# Side-chain swaps in a minibinder designed against YbeY

The target was endoribonuclease YbeY from Halonatronomonas betaini. The site combined a helix, neighbouring strands and their loops, with hydrophobic side chains bordered by acidic ones.

Target sequence: MLNNLIDDERLDSNLLADLKELADNLLLDKSINDAEISITFVGNSKIKELNKTYRDKDEVTDVLSFPIDEELLGEVIISLPRALEQAKDYGHSLRREVGFLMVHGLLHILGYNHKSDADKAEMRKAEEELLEDHGFTR

Starting sequence of the 81-residue helical minibinder: EEEFEERIKLFVKALREGDDEKAREAFERLFKNGKKFERFARVFKQALEELGIKDKKERKRIARMAFKFFREALEEFLRRQ

The predicted pose of the binder on its target:
Amino acid sequence: MLNNLIDDERLDSNLLADLKELADNLLLDKSINDAEISITFVGNSKIKELNKTYRDKDEVTDVLSFPIDEELLGEVIISLPRALEQAKDYGHSLRREVGFLMVHGLLHILGYNHKSDADKAEMRKAEEELLEDHGFTR
Amino acid sequence: EEEFEERIKLFVKALREGDDEKAREAFERLFKNGKKFERFARVFKQALEELGIKDKKERKRIARMAFKFFREALEEFLRRQ
């Protein structure tokens, strides 16, 4: 379920294993047992192309979510370079940042959104609880 | 818009019928002229309802076929230089 298409040493096997565990724990916490989700790390050029092709936005982004149905069939695409920049800018680890982006993308596939202030608060609460409970702290 | 909804309905119908050529053609046309993927899951559900596909197992089978088409397209896209 995790694909590292950007061969970067900072996304090592230990971090990938921890991210898989975090994703599995999210699914267990939501009582989801038949999901098919792919998580793929790419560079800025590829994610910009995907954003243009599927969102009509010709710009780099940190994460893209591609839900196919409402029962967790989908893909999450994460830019490792953007995650590295954001971790530096926010003053926290790469581990925390990629964990956040993955959870953020997964919650979008689950149907969470952030269009209103209330929706943002609900989604943020779910993100923080999962990350803290599973060792992806700030 | 209504054209995006009609194209997804054709895609779902082709998937239900097992017509891989029609399904692929319909899928490739979904995103011409800047259509946005963010509506896909919702419109996909609407198409299942409009086509009278009520059985939970059949709905899931069709959704998995749709995801397979998406992953194949994505893998091809990511392989390009």

All structures were computed, and the effect of each swap was inferred from how a structure prediction model rated the interface, not from measurement.

At the start, binder helix 3 lay against target residues F66 to E70, while helix 4 reached across the strands to target K46, E49 and L50. Binder F31, in helix 2, touched target Y54. Each trial modified the best design so far, called the template.

## Trial 1: F37M and A41I

With F37M and A41I in helix 3, the modelled interface deteriorated sharply. Binder F37 had rested against target Y54, F66 and I68, and binder A41 against target P67 and D69. The variant could not be placed reliably, so a lost aromatic fit and crowding by isoleucine remained only possibilities.

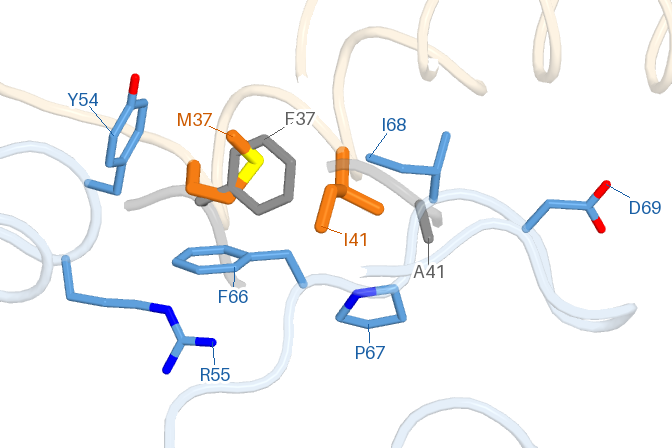
F37M and A41I, with old side chains in gray, new ones in orange, and target residues including Y54, F66, P67 and I68 in blue. Dashes in these pictures mark polar contacts in a single prediction; the description keeps to bonds found in a majority of the models.

## Trial 2: F37L and R64Q

The swaps F37L and R64Q gave a poorer predicted binder. Leucine still touched target Y54, but the backbone hydrogen bond there and the contacts with target F66 and I68 disappeared. In helix 4, glutamine stayed against target L73 but lacked the charge to keep the salt bridge with target E36. Either loss could have mattered.

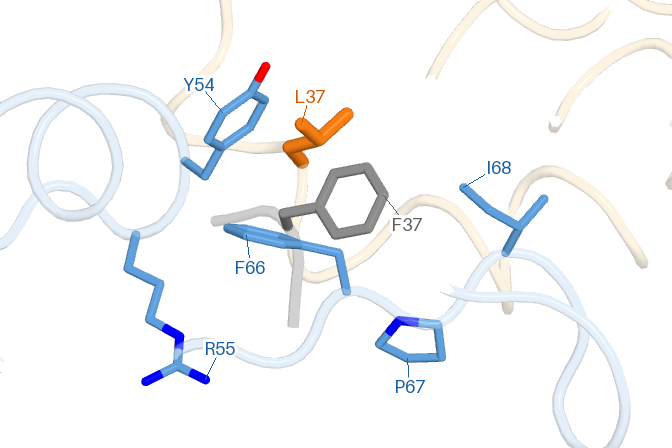
F37L beside target Y54, F66 and I68.

## Trial 3: F37T and F77N

Predicted affinity fell steeply with F37T and F77N. Small polar groups replaced both the ring against target Y54, F66 and I68 and the helix 4 ring against target E49 and L50. No dependable binding arrangement emerged, plausibly because too much hydrophobic surface had gone.

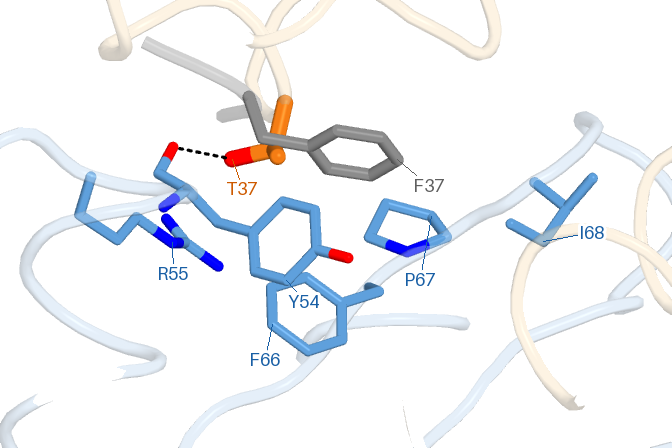
F37T near target Y54, F66 and I68.

## Trial 4: K35P and L48K

With K35P and L48K, the modelled interface improved greatly, and this design became the template. At the start of helix 3, binder K35 had only grazed target T53 and Y54, whereas proline settled against target Y54 and D56. Binder L48 had lacked a steady partner, but lysine formed a salt bridge with target D69. Binder F31 also gained a backbone hydrogen bond to target Y54.

Proline may have stiffened the beginning of the helix while lysine complemented the site's acidic edge, although their contributions were not separated.

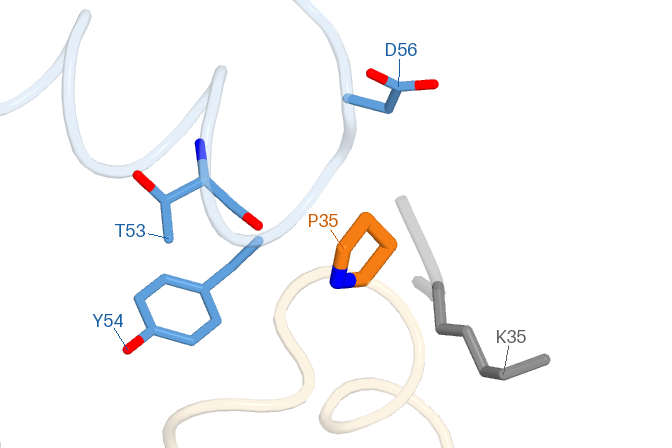
K35P with target T53, Y54 and D56.

## Trial 5: A41E and F77W

Combining A41E and F77W produced a much poorer predicted binder. Glutamate kept alanine's contact with target P67 but lost target I68, a hydrophobic neighbour probably ill suited to a charge. Tryptophan stayed on target E49 and L50 and reached K46, but gave up target T53 and Y54, which binder F77 touched in the template.

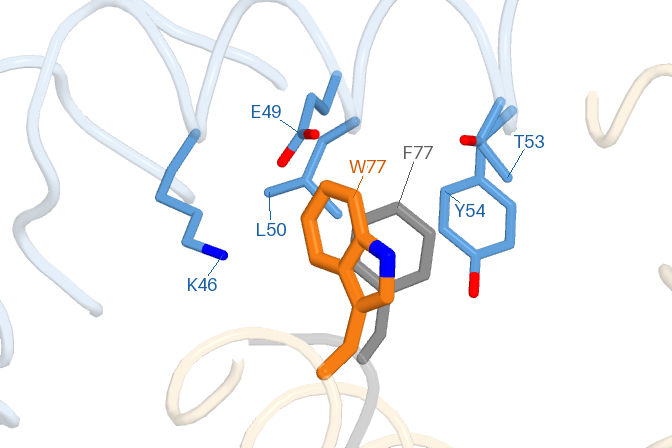
F77W among target K46, E49, L50, T53 and Y54.

## Trial 6: F67L and R80A

Predicted affinity fell after the helix 4 swaps F67L and R80A. Leucine retained target E36, I68 and G74 but lost target L73, suggesting that it covered the strands less fully than the ring. Binder R80 had hardly met target K46, to which A80 made a backbone hydrogen bond. Farther away, binder P35 separated from target Y54 and D56.

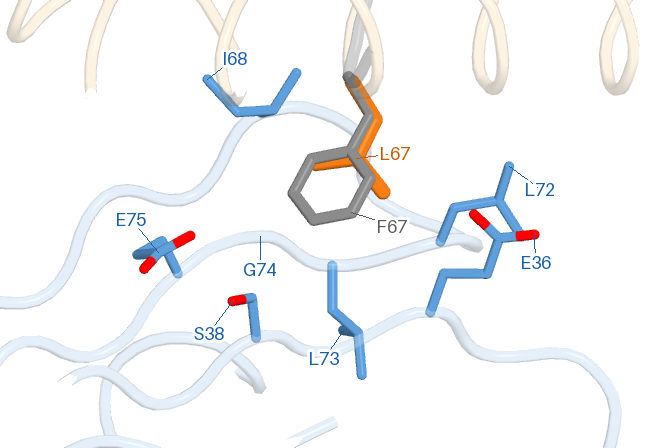
F67L facing target E36, I68, L73 and G74.

## Trial 7: F70M and F77V

The pair F70M and F77V made the modelled interface far worse. Methionine kept target F66 and I68 but not E75. Valine gained a backbone hydrogen bond to target K46 but fell short of target T53 and Y54. Flexible or short hydrophobic groups apparently could not stand in for this pair of helix 4 rings.

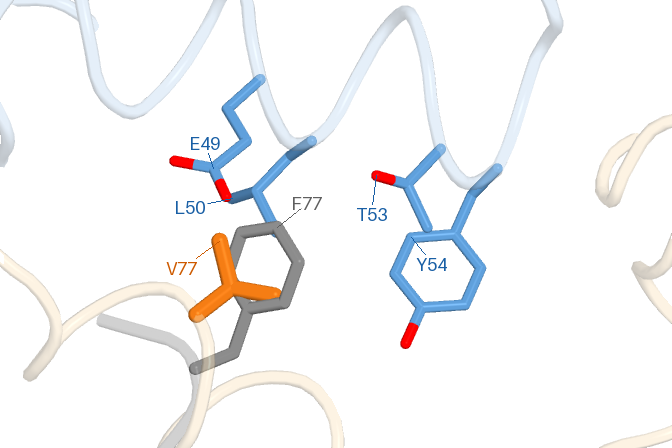
F77V beside target E49, L50, T53 and Y54.

## Trial 8: G34S and K45S

The design carrying G34S and K45S was a poorer predicted binder. In the loop before helix 3, serine lost glycine's faint contact with target T53 and Y54. At binder position 45, the salt bridge with target E70 gave way to a hydrogen bond. The cost may have come from the missing charge or from a loop that needed glycine's backbone freedom.

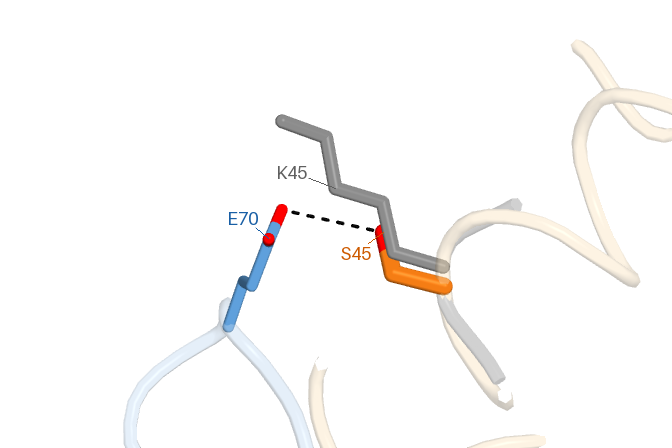
K45S opposite target E70.

## Trial 9: F31M and K60R

F31M with K60R lowered predicted affinity substantially. Methionine still touched target Y54, but without the backbone hydrogen bond. In helix 4, arginine exchanged lysine's salt bridge with target D34 for one with target E36 and hydrogen-bonded to the target backbone at D34 and E71. These additions came alongside lost packing, including that of binder F70 against target F66.

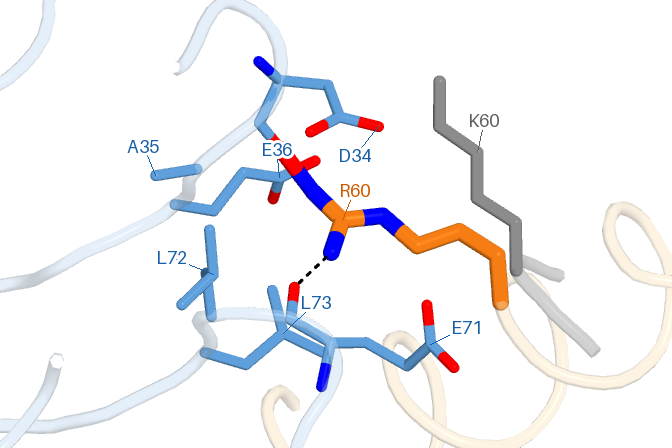
K60R near target D34, E36, E71 and L73.

## Trial 10: K45N and F77Y

After K45N and F77Y, the modelled interface deteriorated severely. Neutral asparagine remained beside target E70 without a salt bridge. Tyrosine hydrogen-bonded to target E49, but its packing narrowed to target L50. Accommodating the hydroxyl may have drawn the ring away from target T53 and Y54.

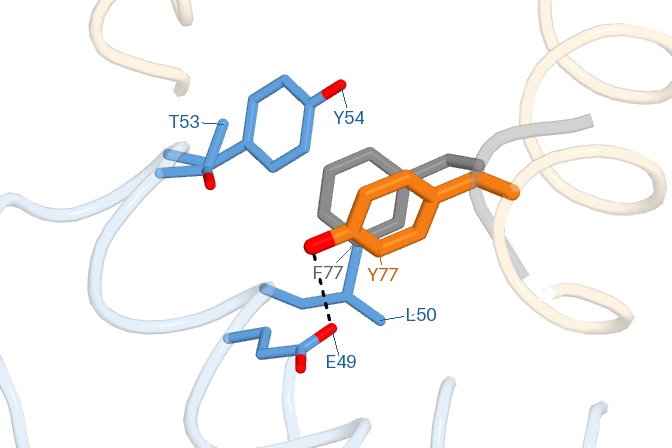
F77Y with target E49, L50, T53 and Y54.

## Trial 11: F31Q and E38Y

Introducing F31Q and E38Y yielded a far poorer predicted binder. Glutamine kept none of phenylalanine's hold on target Y54. In helix 3, glutamate had lain against target R55, which tyrosine only brushed. Binder F37 also lost target F66 and I68, suggesting that the disturbance spread into the hydrophobic centre.

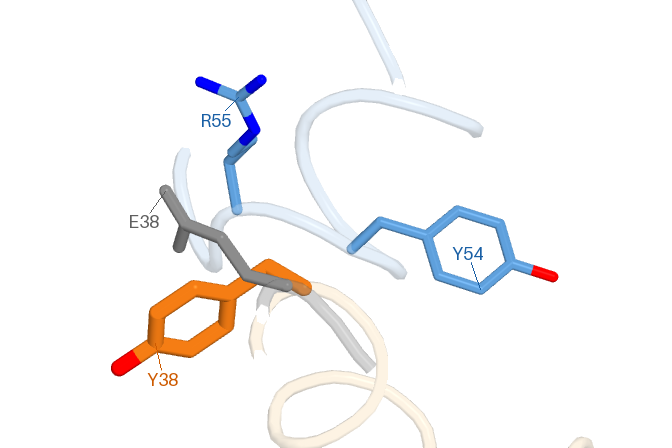
E38Y next to target Y54 and R55.

## Trial 12: K48I and A63I

Predicted affinity dropped sharply with K48I and A63I. Both original residues had met target D69, lysine through a salt bridge and alanine through packing from helix 4. The new complex was too uncertain to interpret, but the isoleucines removed a complementary charge and may have crowded the aspartate.

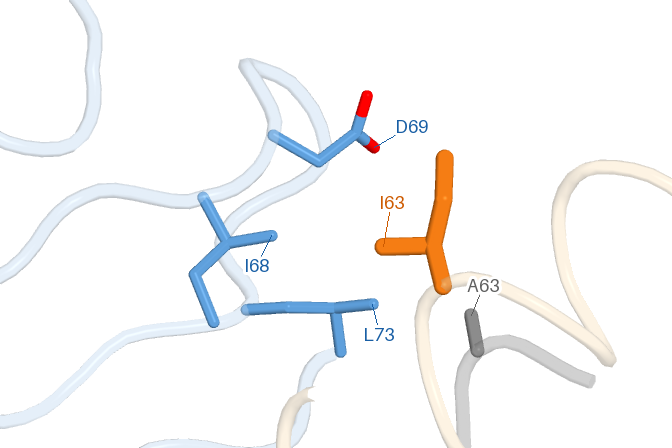
A63I near target I68, D69 and L73.

## Trial 13: K45R and F77R

The swaps K45R and F77R caused a large deterioration of the modelled interface. Despite keeping the charge, binder R45 touched target E70 without a salt bridge. Binder R77 lay along target L50, T53 and Y54 and made a backbone hydrogen bond to target K46, but lost target E49. A flexible, charged chain probably suited this patch less than a ring.

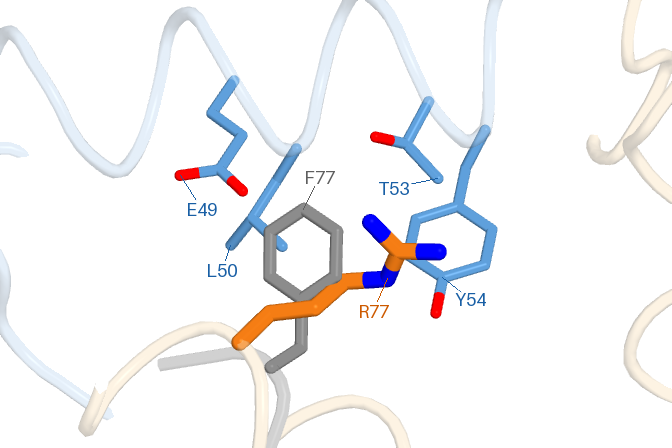
F77R alongside target E49, L50, T53 and Y54.

## Trial 14: K22R and K32A

Predicted affinity rose with K22R and K32A, and both swaps joined the template. Neither helix 2 position made steady contact with the target before or after. Binder E38 gained a salt bridge with target R55, perhaps through a small shift of the helices, but the contacts did not explain how either swap helped.

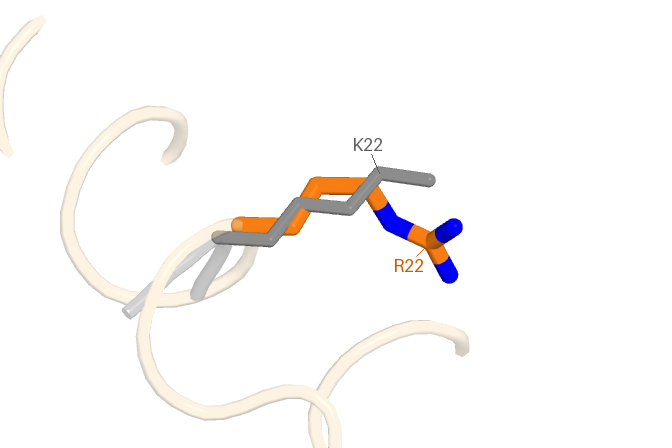
K22R, with no target residue close enough to be drawn.

## Trial 15: F44Y and F70W

F44Y and F70W together made a much poorer predicted binder. In helix 3, tyrosine turned a marginal contact with target D69 into packing and a hydrogen bond. Tryptophan kept target F66 and I68 but traded target E75 for Y54. Its bulk may have disturbed that tyrosine, which lost its hydrogen bond with binder F31 and its contact with binder P35.

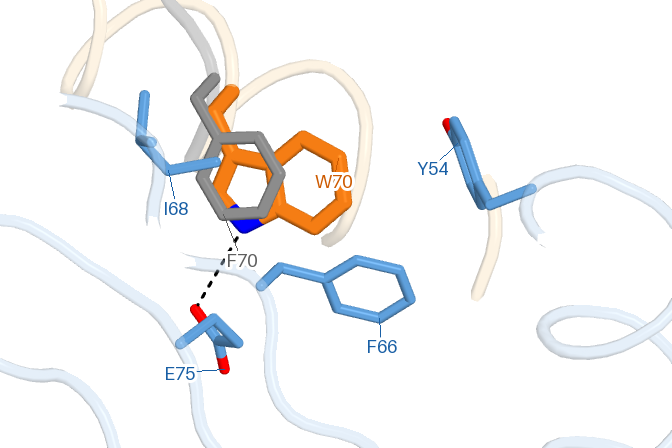
F70W among target Y54, F66, I68 and E75.

## Trial 16: P35L and F70V

The modelled interface deteriorated greatly with P35L and F70V. Leucine preserved proline's contact with target Y54 but not D56. Valine reached only target I68, leaving F66 and E75, and neighbouring binder R71 lost its packing against target S38 and E75. An underfilled centre and a looser start to helix 3 were both plausible causes.

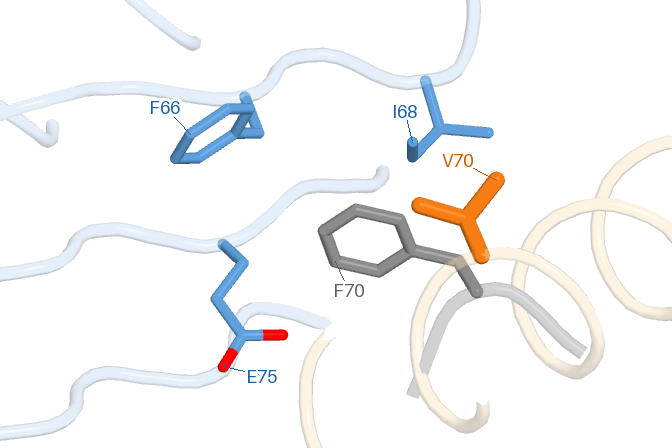
F70V facing target F66, I68 and E75.

## Trial 17: F31K and E38L

With F31K and E38L, predicted affinity fell far below that of the template. Lysine abandoned target Y54, while leucine lay against target Y54 and R55 but could not form glutamate's salt bridge. As in the trial containing F31Q, binder F37 lost target F66 and I68, hinting that a hydrophobic residue at binder position 31 supported that packing.

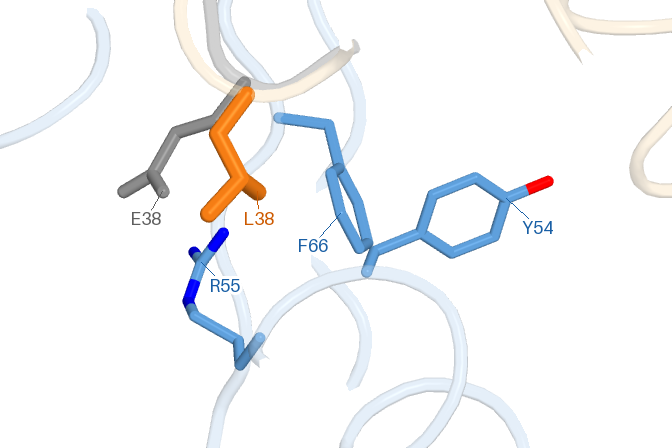
E38L beside target Y54, R55 and F66.

## Trial 18: F77W and Q81F

The variant with F77W and Q81F was a far poorer predicted binder. Tryptophan again kept target E49 and L50 while losing T53 and Y54. At the binder's C-terminus, phenylalanine only skimmed target K46, much as glutamine had. In both F77W trials, binder F31 and P35 lost interactions with target Y54, suggesting a poor fit for the larger ring.

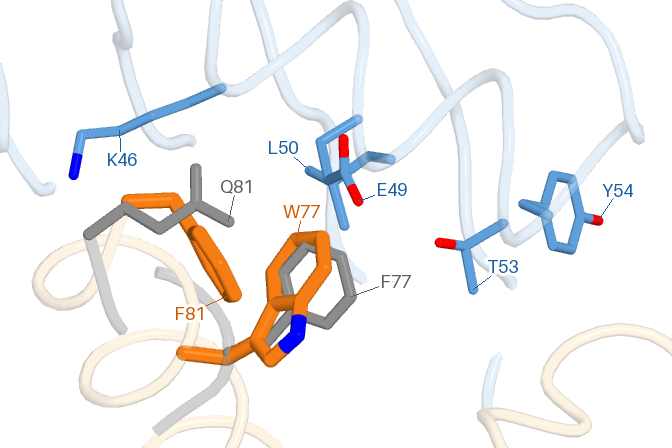
F77W and Q81F with target K46, E49, L50, T53 and Y54.

## The final design and what the predictions favored

The best design came from trial 14 and carried K22R, K32A, K35P and L48K. It was a far better predicted binder than the starting design, and its interface was modelled with confidence.

Final sequence: EEEFEERIKLFVKALREGDDERAREAFERLFANGPKFERFARVFKQAKEELGIKDKKERKRIARMAFKFFREALEEFLRRQ

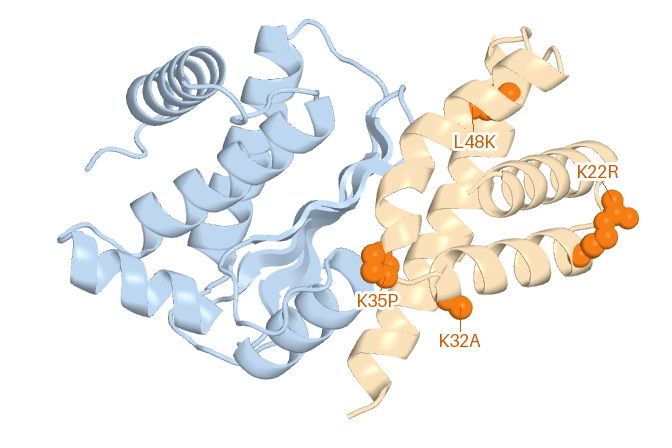
The final complex, with the target in pale blue, the binder in pale orange and side chains that differ from the start as orange spheres.

The predictions favored a binder face built on phenylalanines: F31 against target Y54, F37 and F70 over target F66 and I68, F67 across the strands, and F77 along the target helix from E49 to Y54. Alanine was retained at binder positions 41 and 63, and glycine followed by proline at positions 34 and 35. Around this centre, the favored design paired charges: binder K48 with target D69, binder E38 with target R55, and binder R64, R71 and R80 with target E36, E75 and E49, respectively. Binder K45 lay beside target E70.

Because swaps came in pairs, preferences at single positions remained inferences. Within that limit, the predictions argued against shrinking or enlarging the central rings, making them polar, adding bulk at the two alanines, or removing charges at the rim, even when a new hydrogen bond appeared in exchange.